The target is a transcriptional regulator from Thalassospira.

Target sequence: MITPVQSKMARAALDWTLGLTTHHSGVSQNTISRFERGGVSNQSTISALKFAYENAGIIFLDEENEGPGIRIKKNG

Starting nanobody, numbered sequentially along the chain: QVQLQESGGGLVQAGGSLRLSCAASGNIYRIYEMGWYRQAPGKERELVASIYSGGITIYADSVKGRFTISRDNAKNTVYLQMNSLKPEDTAVYYCAALALLAGADPDDASGFGTYWGQGTQVTVSS

Predicted starting complex, target first:
């Protein structure tokens, strides 16, 4: 399950606006904005965002000793 | 409106190379994604390669290491360098672009559209 900061990182790496993120994920721009501000979001919303980012080449790093992060697939 | 014009298709022997080009024109604020799809007779259209505005590239497994996608943002043009071609690469290749039209709100999904070229035939003979 990804965090608000990881969603922001993914969008910045992909250069995705809220509208483009909605296009790929099906999640409304208001819902994306609320999630990224730390608002309550259901698991299906978070999973849809994660799936869209992963399909576009984002790898989400589990929070272990270093905190949340992302990596970009080489040659996707 | 947005128009895509492909070029560079043709007949080539197995092991050979081709370079496809696709130029986008029209009332475009920004192109976010460009890519190449292909369709062989009796099969569904499949992604070959895509390049995002941030520079991330995605390739189908069947073309990794043989095909390279690139774009020239100044010309709104995407290229597909196809090396080590195989007969199974034979298909109609379509250029696609995901673009936001001039005057549209980048935060509004309704302003985005996917535009397609007419396709160019690539035939690889054994």
């Amino acid at each position: 399950m990804i965090t608000p900061v990881q969603s922001k990182m993914a969008r910045a790496a992909l250069d995705w606006t809220l509208g483009l993120t909605t296009h790929h994920s099906g999640v409304s721009q208001n819902t994306i904005s609320r999630f990224e501000r730390g608002g309550v979001s259901n698991q299906s919303t978070i999973s849809a965002l994660k799936f869209a980012y992963e399909n576009a080449g984002i790898i989400f790093l589990d929070e272990e000793n270093e905190g949340p992060g992302i990596r970009i697939k080489k040659n996707g | 409106q947005v128009q895509l014009q492909e070029s560079g298709g043709g007949l080539v022997q197995a092991g050979g190379s081709l370079r496809l080009s696709c130029a986008a024109s029209g009332n475009i604020y920004r192109i976010y994604e460009m890519g190449w799809y292909r369709q062989a007779p009796g099969k569904e259209r499949e992604l070959v390669a895509s390049i995002y505005s941030g520079g991330i590239t995605i390739y189908a497994d069947s073309v990794k290491g043989r095909f390279t996608i690139s774009r020239d943002n100044a010309k709104n043009t995407v290229y597909l360098q196809m090396n080590s071609l195989k007969p199974e690469d034979t298909a109609v290749y379509y250029c696609a672009a995901l673009a936001l039209l001039a005057g549209a709100d980048p935060d509004d999904a309704s302003g985005f559209g996917t535009y397609w070229g007419q396709g160019t035939q690539v035939t690889v003979s054994s």

All structures and binding effects described here are model predictions, and experiments might show otherwise.

## Variant 1

The binder receives S53N and G54L in CDR2 and F112Y in CDR3. S53 hydrogen-bonds to target D15, G54 grazes target A13–D15, and F112 rests on target G19 and L20. The modelled interface improves, making this the baseline. N53 keeps the bond, L54 packs against D15, and Y112 adds a hydrogen bond to target T17, although binder Y52 loses target W16. The larger residue at 54 and the tyrosine hydroxyl may both contribute.

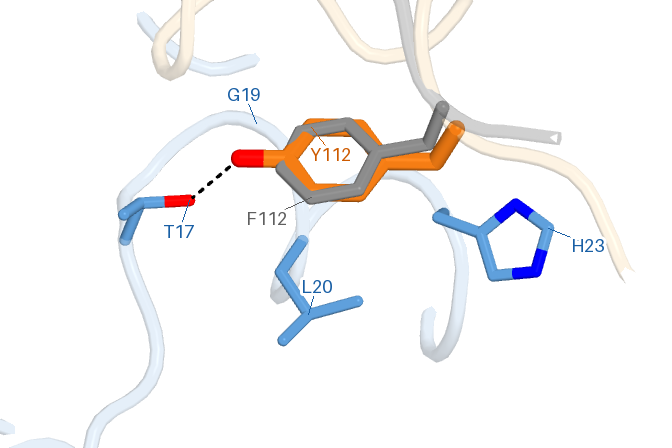
F112Y beside target T17, G19 and L20, with the old side chain gray, the new one orange and target residues blue. In every panel, a dashed line is a polar contact in that particular model; some don't hold up in repeat predictions, and the text doesn't count them.

## Variant 2

N53R and I58V alter CDR2, and A102P alters CDR3. N53 bonds to target D15, I58 touches target A56, and A102 has no stable partner. Again the modelled interface improves, and all three changes carry forward. R53 packs on D15 and forms a salt bridge with it, V58 retains A56, P102 makes no steady contact, and binder Y52 regains target W16. Charge pairing is a plausible cause.

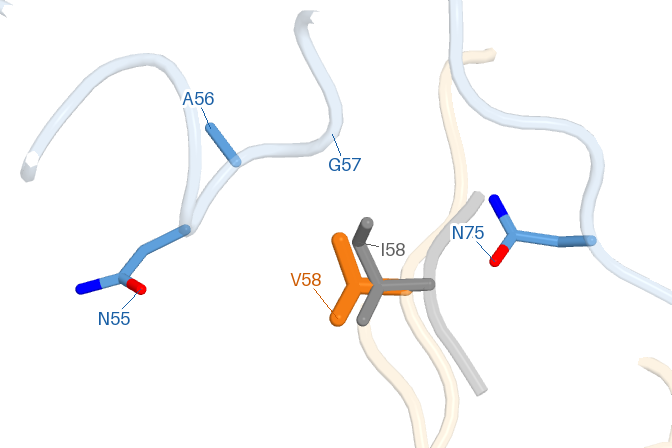
I58V near target N55, A56 and G57.

## Variant 3

Y32H in CDR1 accompanies P106Q and A109H in CDR3. Y32 packs on target T17 and L20, P106 makes backbone hydrogen bonds to target T17 and G19, and A109 meets target T22. The modelled interface deteriorates sharply. H32 loses T17, Q106 loses the G19 bond, and binder D107 leaves target L18. H109 reaches more target residues, but its bulk, or the loss of proline's rigidity, may displace the loop.

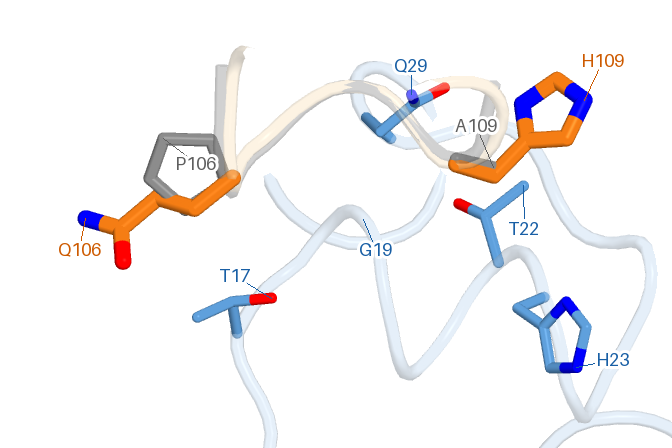
P106Q and A109H with target T17, G19, T22 and H23.

## Variant 4

E33L replaces a CDR1 residue that hydrogen-bonds to target H24, and D108L replaces a CDR3 residue at the edge of target G19 and Q29. A large deterioration of the modelled interface follows. L108 stays peripheral, while L33 scarcely reaches H24 and binder Y32 loses target T17. Leucine cannot supply glutamate's hydrogen bond, which probably matters here.

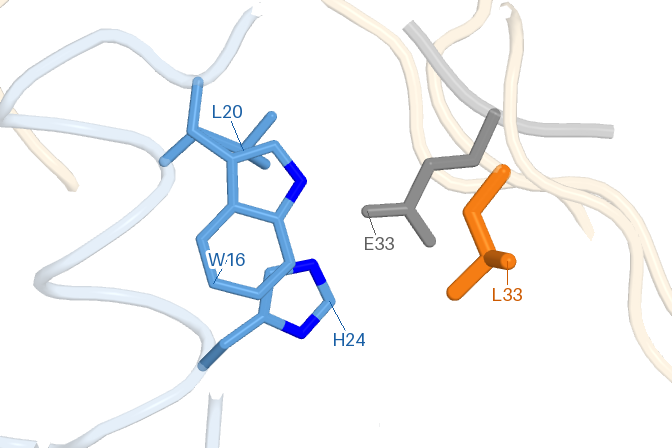
E33L beside target W16, L20 and H24.

## Variant 5

The changes are Y59T in CDR2 and P106E and D107Y in CDR3. Y59 lies against target N75, both CDR3 residues bond to the backbone of target G19, and D107 also touches target L18. The modelled interface deteriorates. T59 hardly reaches N75, and both G19 bonds disappear along with the L18 contact. A new backbone bond between Y107 and target Q29 apparently does not compensate.

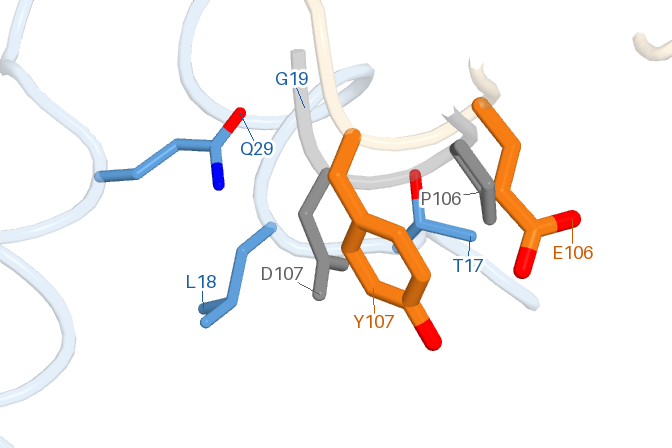
P106E and D107Y near target T17, L18, G19 and Q29.

## Variant 6

Y29F changes a CDR1 residue with no steady target contact. L54G and Y112F restore starting residues where the baseline touches target D15 and bonds to target T17, respectively. Here the modelled interface deteriorates. F29 still has no partner, G54 only skims the surface, and F112 packs without the hydrogen bond. This supports the value of L54 and Y112 together, without separating them.

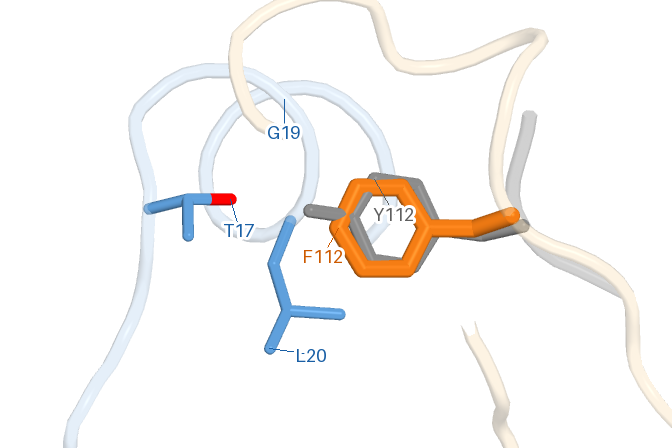
Y112F beside target T17, G19 and L20.

## Variant 7

I56F and Y59S both fall in CDR2, where I56 packs on target A13, L14 and I72, and Y59 on target N75. The result is a deterioration in the modelled interface. F56 lies instead on target A56, G57 and K73, S59 loses contact, and neighboring contacts rearrange. The ring may be too large for the hydrophobic site that isoleucine occupies.

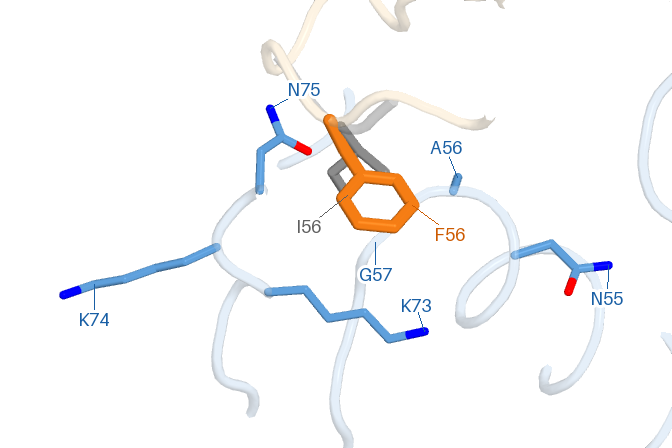
I56F near target A56, G57 and K73, with the old binder laid onto the new pose.

## Variant 8

E33G, A109G and Y112F trim side chains that contact target H24, T22 and T17, respectively. The modelled interface deteriorates severely, and no reliable binding pose emerges. Removing two hydrogen-bonding groups while making two loops more flexible could explain this, but individual contacts cannot be assessed.

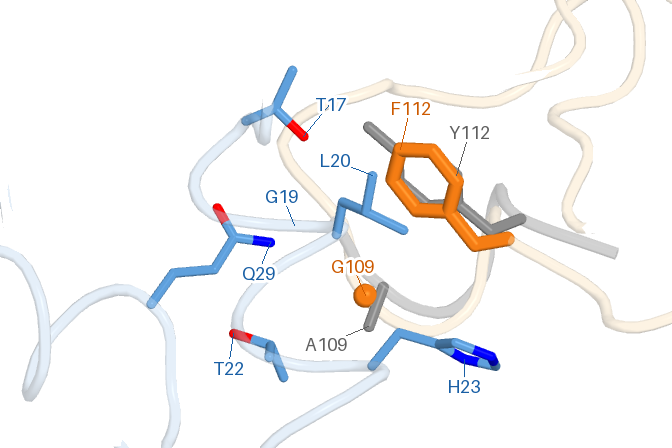
Y112F and A109G with target T17, G19, L20 and T22.

## Variant 9

I56V shortens the CDR2 side chain on target A13, L14 and I72, while V58K puts a charge at the contact with target A56. Relative to the baseline, the modelled interface deteriorates. V56 loses A13, and K58 trades its packing for a bond to the backbone of target N55. Binder E33 also loses its bond to target H24. Reduced nonpolar contact is one likely cost.

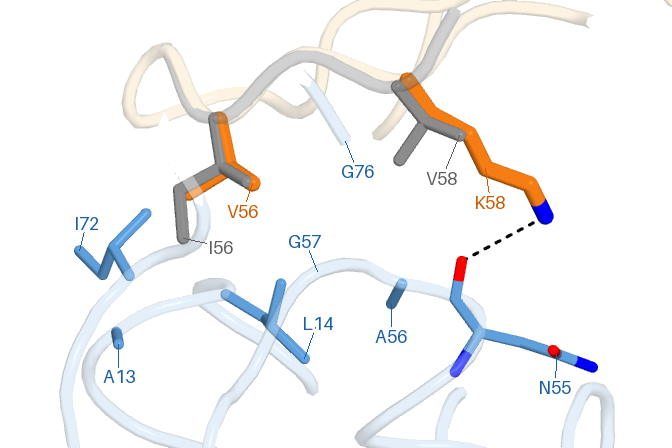
I56V and V58K near target A13, L14, N55 and A56.

## Variant 10

This variant combines Y52H, L54M and A109G. Y52 spans target L14, W16 and A56, L54 touches target D15, and A109 touches target T22. The modelled interface deteriorates markedly. M54 keeps D15, but G109 barely meets the target. H52 bonds to the L14 backbone yet loses W16 and A56, and binder I56 loses target A13 and L14. A smaller, more polar ring seems to cover this hydrophobic patch poorly.

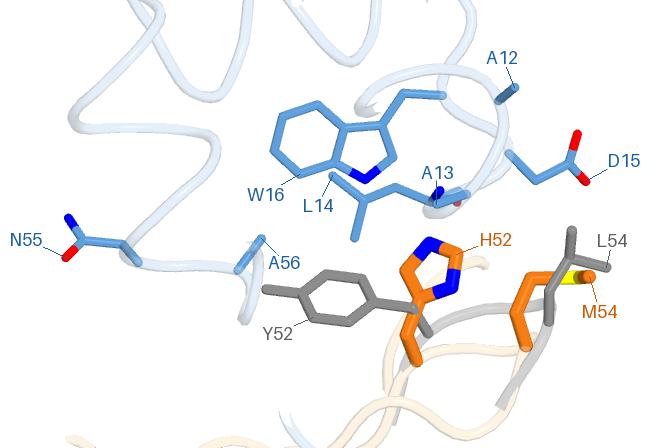
Y52H and L54M beside target L14, D15, W16 and A56.

## Variant 11

Y52F and I56Y alter the CDR2 pair flanking target L14, and L98N alters a CDR3 residue on target L20 and H23. The deterioration of the modelled interface is large, leaving no dependable pose. Crowding at binder position 56 or polarity beside L20 might be responsible, and the lost Y52 hydroxyl cannot be excluded.

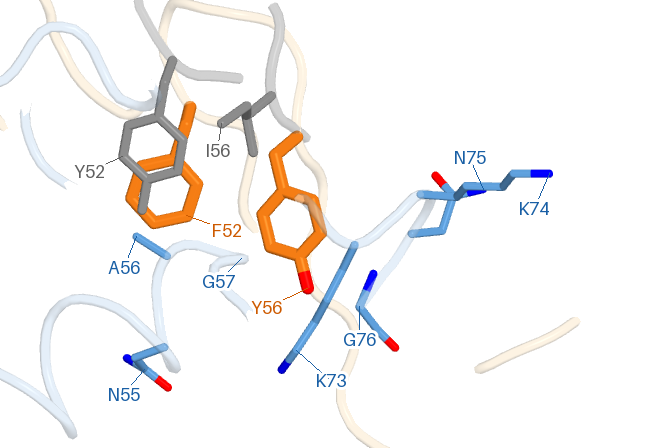
I56Y and Y52F near target N55, A56, G57 and K73.

## Variant 12

Y52R replaces the ring on target L14, W16 and A56. It comes with T57L, at a CDR2 backbone bond to target N75, and the peripheral D108N. The modelled interface deteriorates substantially. R52 keeps only A56, the L57 backbone bonds to target G76 instead, and N108 remains marginal. A flexible, charged chain is probably a poor substitute for an aromatic face.

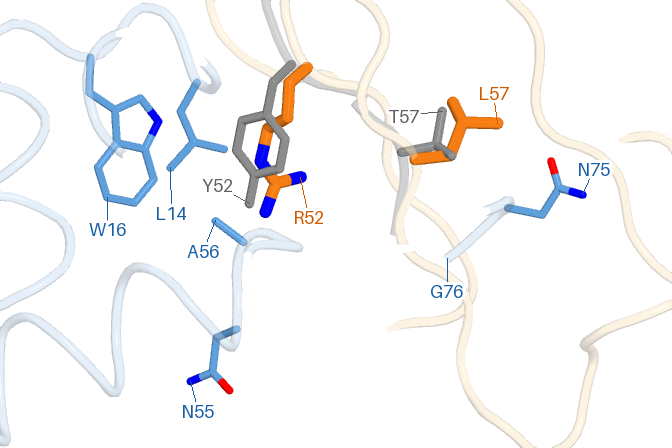
Y52R and T57L with target L14, W16, A56, N75 and G76.

## Variant 13

Y32S and Y112F change two tyrosines that both contact target T17 and L20. The modelled interface deteriorates steeply. Both replacements keep L20 but lose T17, and binder Y52 loses target L14 and W16, although binder R30 gains a salt bridge to target D15. The decline exceeds that of variant 6, which also carries Y112F, suggesting that the Y32 ring matters.

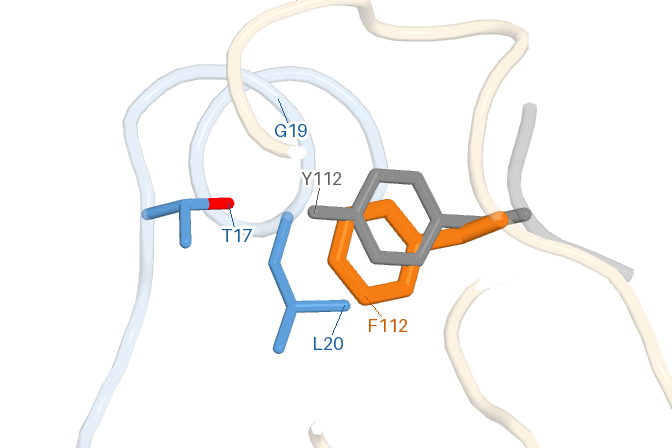
Y112F next to target T17, G19 and L20.

## Variant 14

L54I, Y59R and Y112P affect contacts with target D15, target N75 and the target T17–L20 stretch, respectively. With these changes the modelled interface deteriorates greatly, and the binder cannot be placed with confidence. Proline removes the ring and constrains the backbone, making it a plausible but unproven cause.

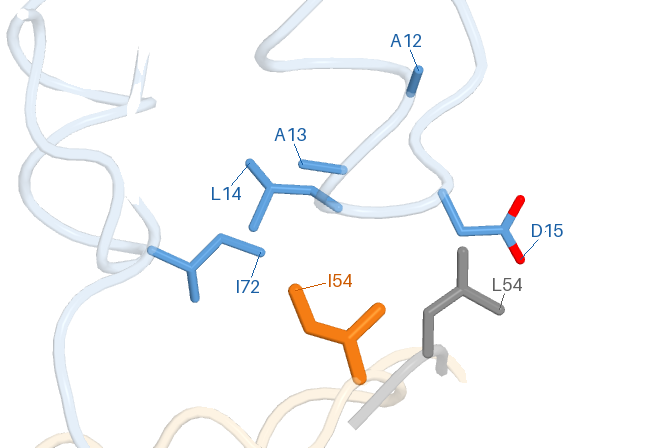
L54I near target A13, L14 and D15.

## Variant 15

Y32W and Y112L replace the tyrosines on target T17 and L20, and I56T introduces a hydroxyl beside target A13, L14 and I72. The modelled interface deteriorates heavily, with no trustworthy pose. Both contact regions change shape or polarity at once, so the loss cannot be assigned to either.

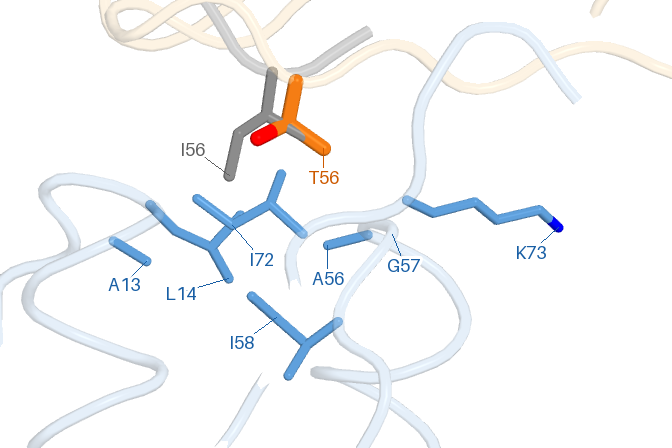
I56T beside target A13, L14 and I72.

## Variant 16

Y59L changes the CDR2 contact with target N75, and L98V shortens the CDR3 residue on target L20 and H23. The modelled interface improves, and this variant becomes the baseline. L59 still packs on N75, so that contact needs no ring, while V98 only brushes its former partners. The contacts do not explain the gain.

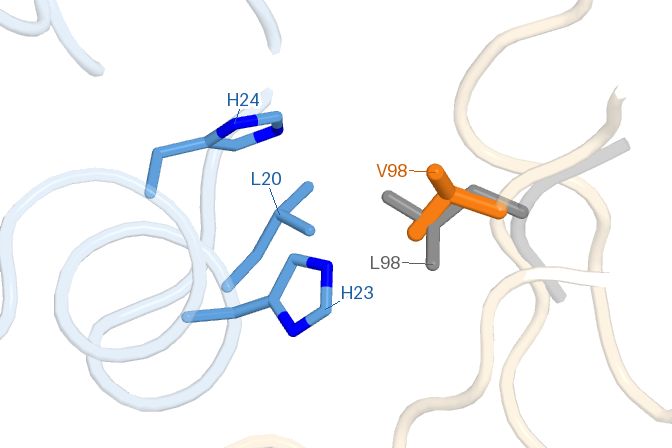
L98V near target L20, H23 and H24.

## Variant 17

I56L moves the side-chain branch facing target A13, L14 and I72, and Y112D replaces the ring on target G19 and L20 with an acid. The modelled interface deteriorates drastically and yields no credible pose. A charge against L20 seems the more disruptive change, though leucine may also fit poorly.

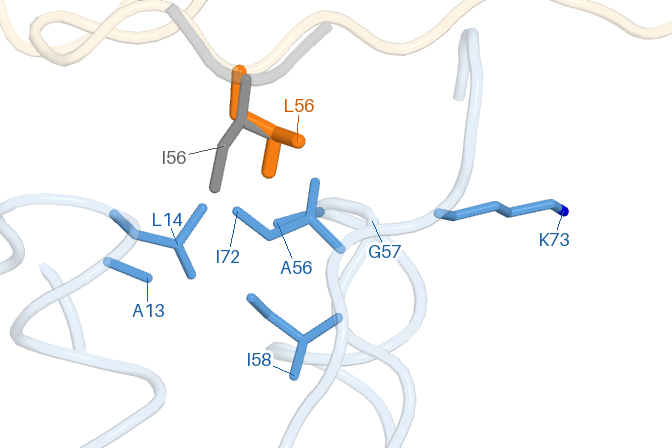
I56L near target A13, L14 and I72, with the variant laid onto the earlier design's pose.

## Final design

Variant 16 is the best overall, carrying S53R, G54L, I58V, Y59L, L98V, A102P and F112Y. Its modelled interface is greatly improved over the start and is predicted with moderate confidence.

Final sequence: QVQLQESGGGLVQAGGSLRLSCAASGNIYRIYEMGWYRQAPGKERELVASIYRLGITVLADSVKGRFTISRDNAKNTVYLQMNSLKPEDTAVYYCAAVALLPGADPDDASGYGTYWGQGTQVTVSS

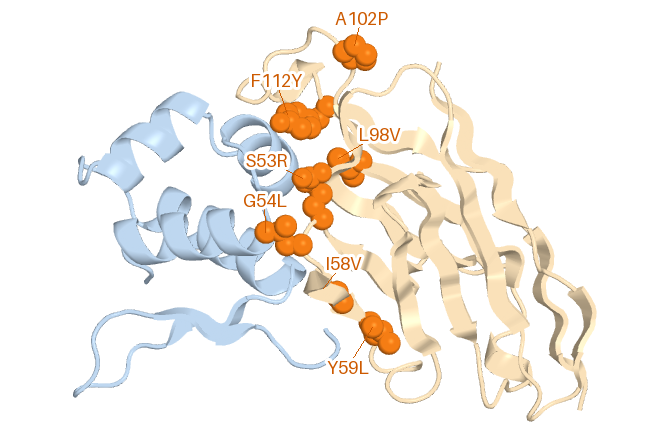
The final complex, with the target pale blue, the binder pale orange and side chains that differ from the start as orange spheres.

## What the predictions favor

Because every variant combines changes, preferences at single positions are inferences. On the target's hydrophobic A13, L14, W16, A56 and I72, the predictions favor binder Y52 and I56, with a compact nonpolar residue at 58. Target D15 suits a positive charge at binder 53 and leucine packing from 54. Target N75 accepts leucine at binder 59.

Along target T17–H24, they favor tyrosines at binder 32 and 112, a hydrogen-bonding glutamate at 33, proline and aspartate at 106 and 107 to support the CDR3 contacts, and a small alanine at 109. Binder position 98 tolerates valine.

The predictions argue against replacing the tyrosines at 32, 52 or 112, reshaping I56, removing the bond to target H24, or placing charges on the hydrophobic patches.